# Side-chain substitutions in a minibinder against a bacteriocin-protection protein

The target is a bacteriocin-protection protein from Methylibium.

Target sequence: MPGDTLPPHAVEAADRAAWRRWLSRHQGQANGVWLVMARKGSDHEAPTLDEAIDEALCFGWIDSKQGRLDERRSLLWFAPRKPKSAWSGPHQRRAEALEAAGLMQPAGQAKVDEARRSGLWHKPPA

Starting binder sequence: SERELRIIRYILDEFLKFMDNYENNLEEFKEKVKEKIEEFKEKPRSIEELFKEIEKLVEESEDEDEAEYLLDKLKYYRKVYFQ

Backbone model:
Amino acid sequence: MPGDTLPPHAVEAADRAAWRRWLSRHQGQANGVWLVMARKGSDHEAPTLDEAIDEALCFGWIDSKQGRLDERRSLLWFAPRKPKSAWSGPHQRRAEALEAAGLMQPAGQAKVDEARRSGLWHKPPA
Amino acid sequence: SERELRIIRYILDEFLKFMDNYENNLEEFKEKVKEKIEEFKEKPRSIEELFKEIEKLVEESEDEDEAEYLLDKLKYYRKVYFQ
Repeated sequence: MPGDTLPPHAVEAADRAAWRRWLSRHQGQANGVWLVMARKGSDHEAPTLDEAIDEALCFGWIDSKQGRLDERRSLLWFAPRKPKSAWSGPHQRRAEALEAAGLMQPAGQAKVDEARRSGLWHKPPA
Repeated sequence: SERELRIIRYILDEFLKFMDNYENNLEEFKEKVKEKIEEFKEKPRSIEELFKEIEKLVEESEDEDEAEYLLDKLKYYRKVYFQ
């Protein structure tokens, strides 16, 4: 049964809160995961791309590539942000918004602080 | 406004960097999207019109799922600035 066989390191989360709980419990692992996502137009339950990115950012994780699973589902690779990885301006702006809202978690804050100290942080346009 | 156009140009430039570094089999799609973005930068119109043009390119692309991910990233970039 093709739909019963997920790739290695796959995670299913029905919504944003489930993805956040998974991150909270597993954020310290070194390996990334494939988050199962809903394809456009399907009724599969999953966080939206925006929700998934925002929660990952709170815990110091980042999306990097898309994968295909079946007609209703796709995959998105999330992994801990590597120490010297570049930060896009939009990710910097979003991280600042999450800080201001009190939503950034200690692991995510550590990644932001490291980027600021190492000169990898530029201020996006106001 | 001039401020909004400056931010939109910044978002589009950041997206072009992301797309150039995203390794996939979308050479034709990427070239066409880049052309649309450069046209927008020369003669700005509605950002929504640009997104609709890119949506059509997604439907015509080499891999609609990969292209849709790129479009969704662009929409996320805009959302974080303009909500």

All structures and binding changes here are computed predictions, not laboratory measurements.

## 1. K73F

K73F is predicted to diminish binding sharply, so the starting design remains the incumbent. Binder Lys73, in helix 4, forms a salt bridge with target Asp63 and a hydrogen bond with target His91. Phenylalanine has no charged amino group to offer either partner, which likely explains why the mutant cannot be placed reliably on the target.

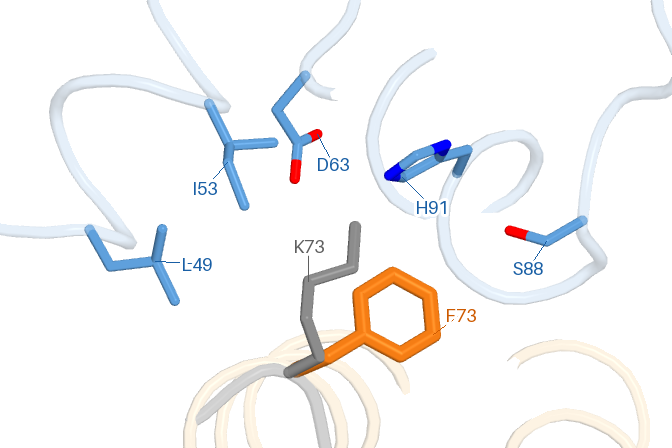
K73F overlaid on the incumbent's pose, with the old side chain gray, the new one orange, and target residues including Asp63 and His91 blue. Each close-up shows one of several predicted models, with close polar atoms joined by dashes; the text goes by what most predictions agree on, which may be fewer bonds.

## 2. K73T and Y77I

Pairing K73T with Y77I gives a large predicted loss. Threonine is neutral and probably too short to reach target Asp63, while isoleucine replaces the helix 4 ring that rests on target Pro90. No dependable binding mode emerges, and either substitution could be responsible.

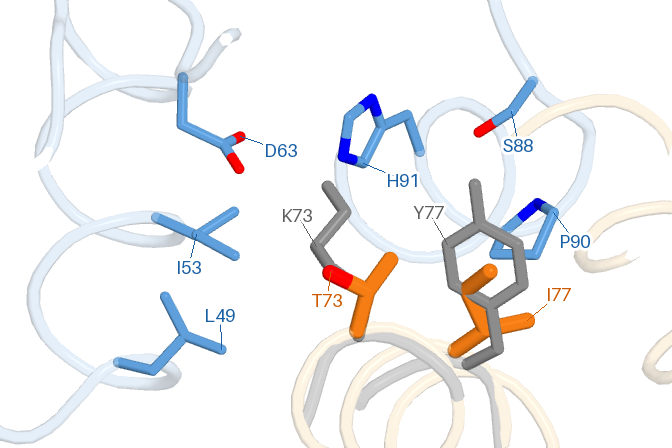
K73T and Y77I overlaid on the incumbent's pose, near target Asp63, Pro90 and His91.

## 3. R3E

With R3E, predicted affinity increases, and the mutant becomes the incumbent. Binder Arg3, in helix 1, hydrogen-bonds to the backbone of target Ala126, whereas glutamate only grazes that residue. Binder Glu66 also loses its packing against target Gln66. These contact changes do not explain the gain, but they suggest the hydrogen bond is dispensable.

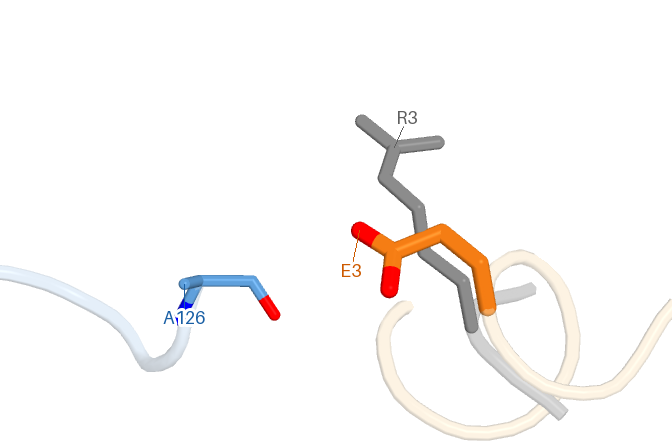
R3E beside target Ala126.

## 4. K52R and E66Q

Together, K52R and E66Q are predicted to boost binding, and both are carried forward. Position 52, in helix 3, has no persistent target contact with either side chain. In helix 4, binder Glu66 only brushes target Gln66, but the new glutamine packs against it and hydrogen-bonds to both its backbone and its side chain. An amide can donate hydrogen bonds as well as accept them, which a carboxylate cannot. That makes E66Q the more plausible contributor, although it is not tested alone.

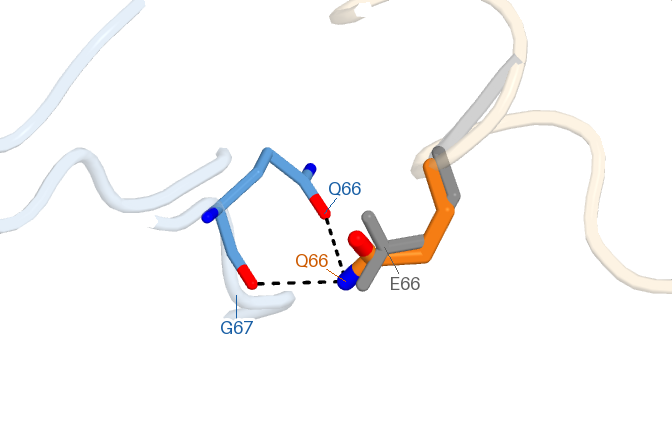
Binder substitution E66Q beside target Gln66 and Gly67.

## 5. D72N and V80D

The mutant carrying D72N and V80D is predicted to bind far more weakly and is dropped. In the incumbent's helix 4, Asp72 lies against target Leu49. Binder Val80 nestles against target Pro90, Arg93 and Arg94, with its backbone hydrogen-bonded to Arg93. A charge could disturb that packing, but the mutant's placement is uncertain and this pair cannot separate the two effects.

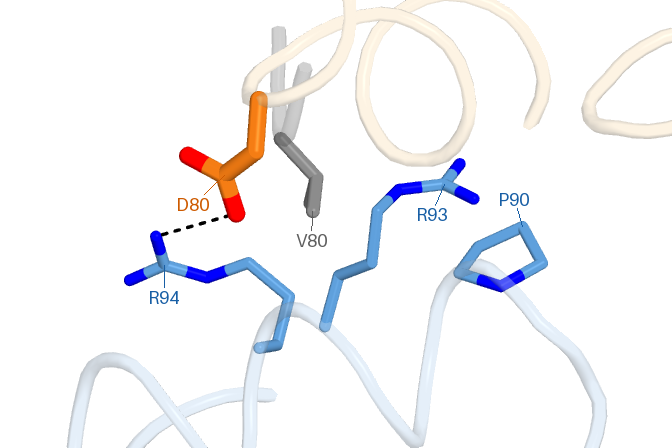
V80D with target Pro90, Arg93 and Arg94.

## 6. K73M

K73M brings a steep predicted loss, leaving the incumbent in place. Methionine packs against target Ile53, and binder Lys79 adds packing with target Asp50, but the links to target Asp63 and His91 disappear. Methionine approximates lysine's length and flexibility without its charge, so the amino group appears to be what matters here.

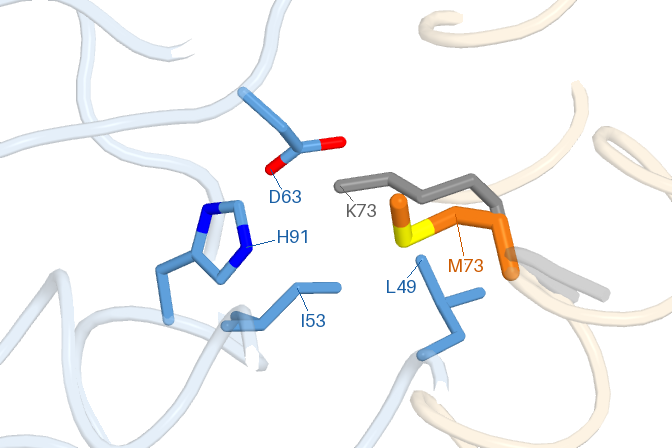
K73M among target Ile53, Asp63 and His91.

## 7. Y76D and Y81F

With Y76D and Y81F, predicted affinity decreases greatly, and neither is kept. Both sit in helix 4. Binder Tyr76 lies against target Asp50 and Ile53 and hydrogen-bonds to target Asp54, while binder Tyr81 contacts target Pro90 and Arg93. Aspartate at 76 would put a negative charge beside acidic residues, a harsher change than removing Tyr81's hydroxyl. This remains an inference, since the substitutions come together and the modelled complex is unreliable.

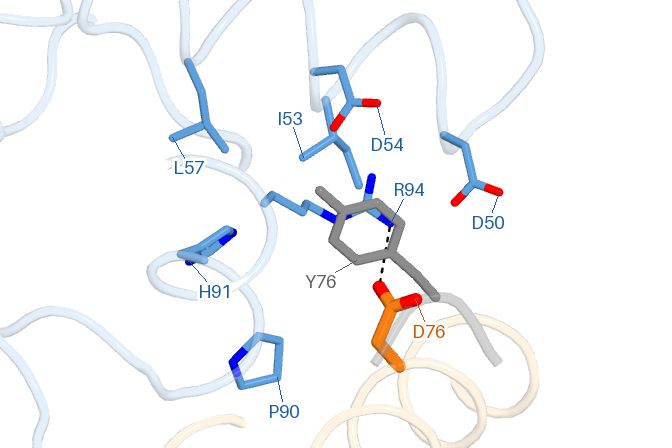
Y76D near target Asp50, Ile53 and Asp54.

## 8. R6D and K73N

R6D plus K73N is predicted to diminish binding severely, so the incumbent stands. Binder Arg6, in helix 1, makes only glancing contact with target Pro125, whereas Lys73 holds the salt bridge to target Asp63. The mutant has no well-defined position on the target. Losing the lysine would fit the K73M result, though R6D may contribute.

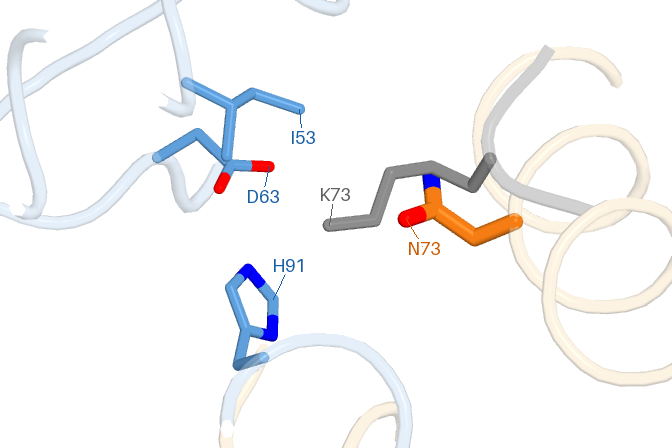
K73N with target Ile53, Asp63 and His91.

## 9. E14D

E14D produces a large predicted loss and is set aside. Like the original glutamate in helix 1, aspartate hydrogen-bonds to the backbone of target Gly89 and touches target Pro90. Binder Tyr81 even gains packing against Gly89, so the contacts do not account for the loss. The shorter side chain may need a less favorable geometry to make the same bond.

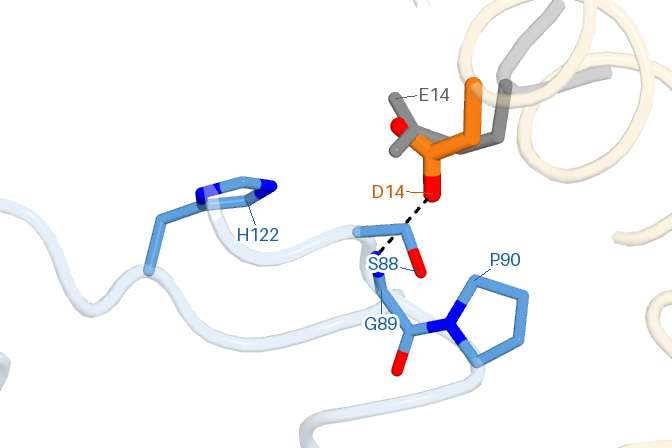
E14D beside target Gly89 and Pro90.

## 10. Y76Q and V80M

Combining Y76Q and V80M gives a mutant predicted to bind much more weakly, and it is discarded. Glutamine lacks the broad ring that covers target Asp50 and Ile53, and methionine is longer than the valine seated by target Pro90. Either could spoil the fit, but there is no trustworthy pose to show how.

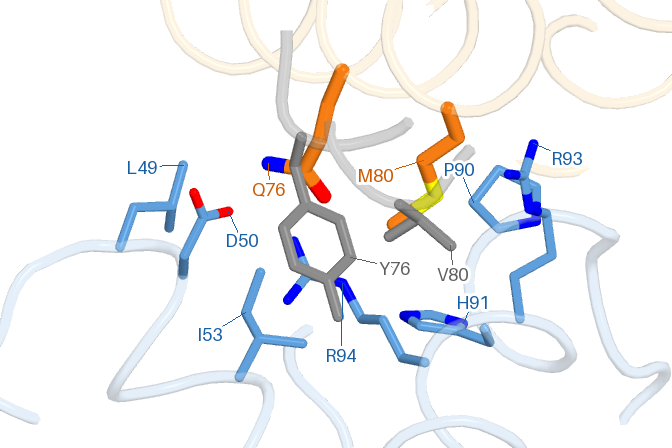
Y76Q and V80M with target Asp50, Ile53, Pro90, Arg93 and Arg94.

## 11. D65T and Y77W

D65T and Y77W, both in helix 4, leave predicted affinity essentially unchanged and are not adopted. Thr65 trades a salt bridge with target Arg39 for a backbone hydrogen bond to target Gln66 and packing against that residue and Gly67. Trp77 retains contact with target Pro90 and also reaches Ser88.

Elsewhere, binder Glu55, Glu68 and Tyr69 gain polar contacts, while binder Tyr22 lets go of target Lys65 and Gln66, and binder Gln66 loses a hydrogen bond. The gains and losses may simply cancel.

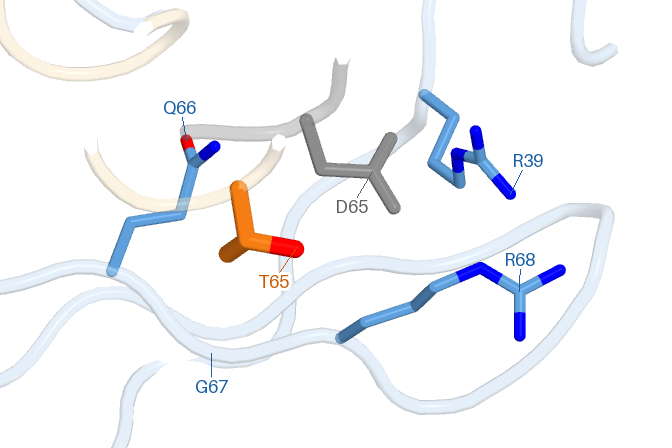
D65T with target Arg39, Gln66, Gly67 and Arg68.

## 12. V80Y

For V80Y, the predicted loss is large, so valine stays. Tyrosine still touches target Arg94 but gives up the packing with target Pro90 and Arg93, along with the backbone hydrogen bond to Arg93. The ring is probably too bulky to sit where valine does.

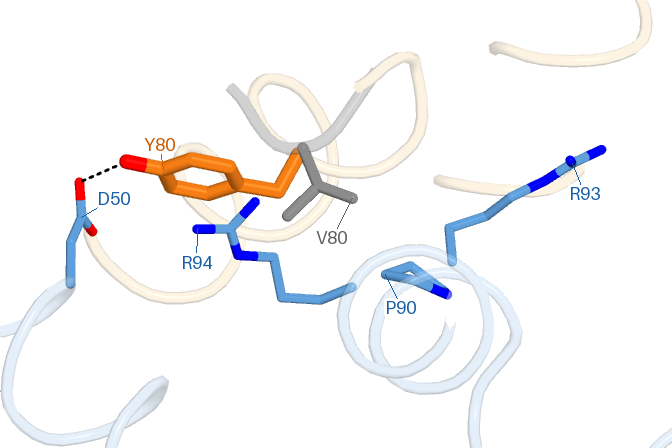
V80Y near target Pro90, Arg93 and Arg94.

## 13. V80D

On its own, V80D is predicted to diminish binding greatly and is rejected. Aspartate keeps the backbone hydrogen bond to target Arg93 and adds a salt bridge to target Arg94, yet no longer packs against Pro90 or Arg93. Among other shifts, binder Gln66 loses its hydrogen bonds to target Gln66. A new ion pair apparently cannot replace valine's compact nonpolar fit, and this substitution could suffice to explain mutant 5.

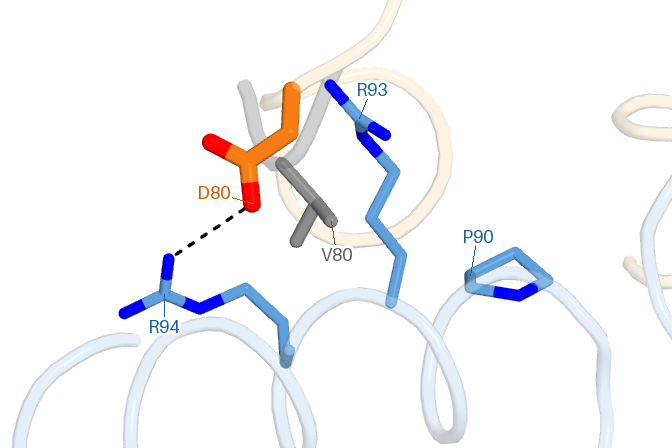
V80D beside target Pro90, Arg93 and Arg94.

## 14. Q66R and E68L

With Q66R and E68L, predicted binding holds about level, and the incumbent is retained. Binder Arg66 only skims target Gln66, losing the glutamine's hydrogen bonds. Nearby in helix 4, Leu68 replaces a salt bridge to target Lys40 with packing against it. Binder Tyr22 and Asp72 also lose contacts. The contacts alone would suggest a loss, so this region seems fairly tolerant, unless one substitution offsets the other.

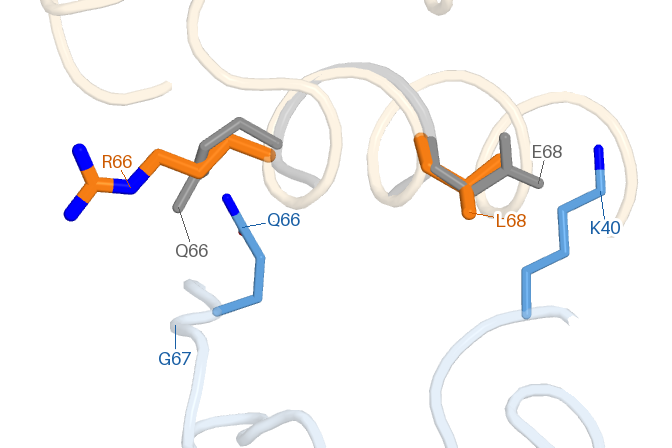
Binder substitutions Q66R and E68L with target Lys40, Gln66 and Gly67.

## 15. Y76N and Y77L

Y76N with Y77L leads to a heavy predicted loss, and both tyrosines stay. The substitutions remove neighboring rings, one lying on target Asp50 and Ile53 and the other on target Pro90. Smaller side chains likely cover this surface poorly, although the mutant's docking is uncertain and neither change is isolated.

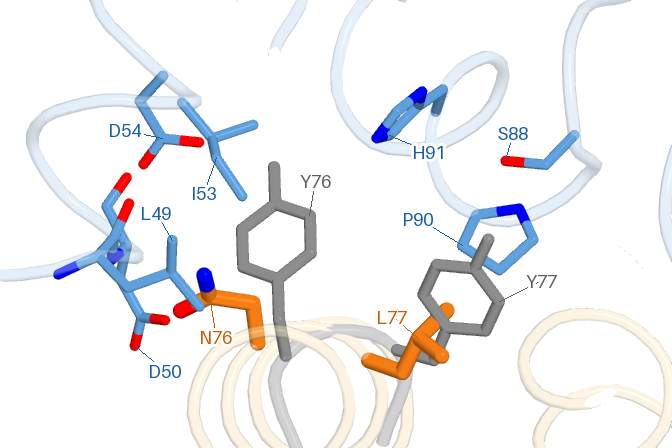
Y76N and Y77L overlaid on the incumbent's pose, near target Asp50, Ile53 and Pro90.

## 16. E3R and K79R

The mutant with E3R and K79R is predicted to bind more tightly and becomes the incumbent. Position 3 returns to arginine, with no lasting target contact before or after. Arg79, in helix 4, preserves lysine's salt bridge to target Asp50. Binder Tyr76 gains contact with target Leu49 as binder Asp72 loses it, binder Tyr69 loses its hydrogen bond to target Asp63, and the two Gln66 residues stop packing together. Arginine's broad guanidinium group may pair better with Asp50, but the contacts do not settle the cause or apportion the credit.

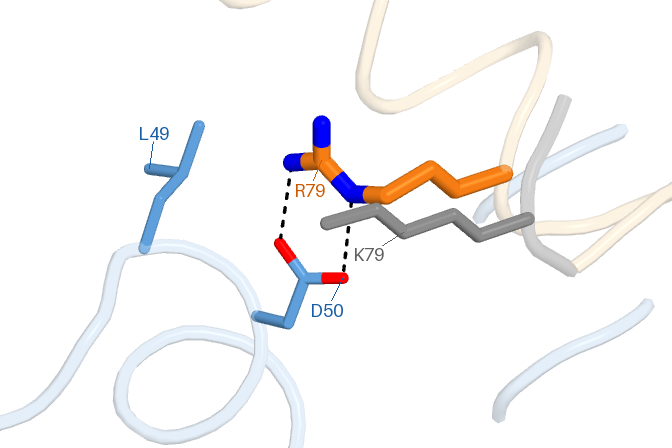
K79R beside target Leu49 and Asp50.

## 17. R79I

Under R79I, predicted affinity decreases steeply, so arginine stays. Isoleucine loses the salt bridge and scarcely reaches target Asp50 or Arg94. Hydrogen bonds from binder Tyr69 to target Asp63 and from binder Tyr76 to target Asp54 return without rescuing the mutant. Since lysine and arginine both pair with Asp50, positive charge is probably the requirement.

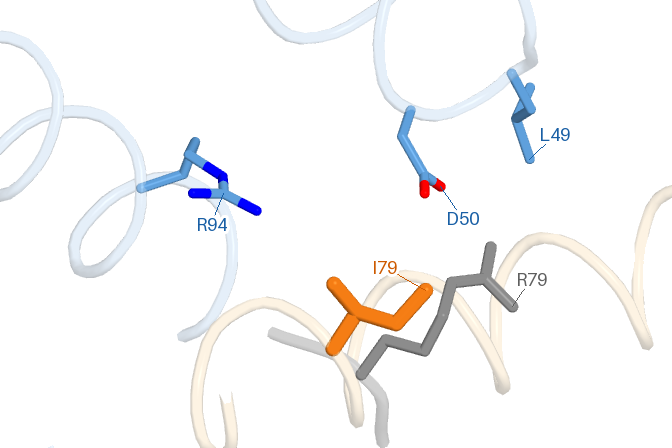
R79I with target Leu49, Asp50 and Arg94.

## What the predictions favor

The best design overall is mutant 16, which differs from the start by K52R, E66Q and K79R and is predicted to bind far more tightly.

Final binder sequence: SERELRIIRYILDEFLKFMDNYENNLEEFKEKVKEKIEEFKEKPRSIEELFREIEKLVEESEDEDQAEYLLDKLKYYRRVYFQ

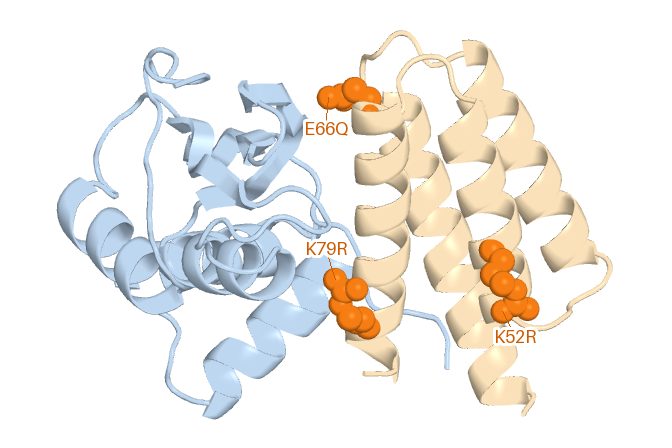
The final complex, with the target pale blue, the binder pale orange, and the side chains changed by K52R, E66Q and K79R as orange spheres.

The predictions favor an interface carried by binder helix 4, with lysine at 73 facing target Asp63, a positive side chain at 79 facing target Asp50, and compact valine at 80 against target Pro90, Arg93 and Arg94. Aromatic rings at 76, 77 and 81 cover the surface around target Ile53 and Pro90, though the evidence for them comes only from double mutants. Helix 1 supplies Tyr10, which is never varied, and Glu14, whose full length appears to matter beside target Gly89.

Binder positions 65, 66 and 68 look more permissive, with glutamine at 66 offering hydrogen bonds to target Gln66. The predictions argue against removing the charge at 73 or 79, putting a large ring or an acid at 80, shortening Glu14 and, less certainly, replacing Tyr76 with a smaller polar residue.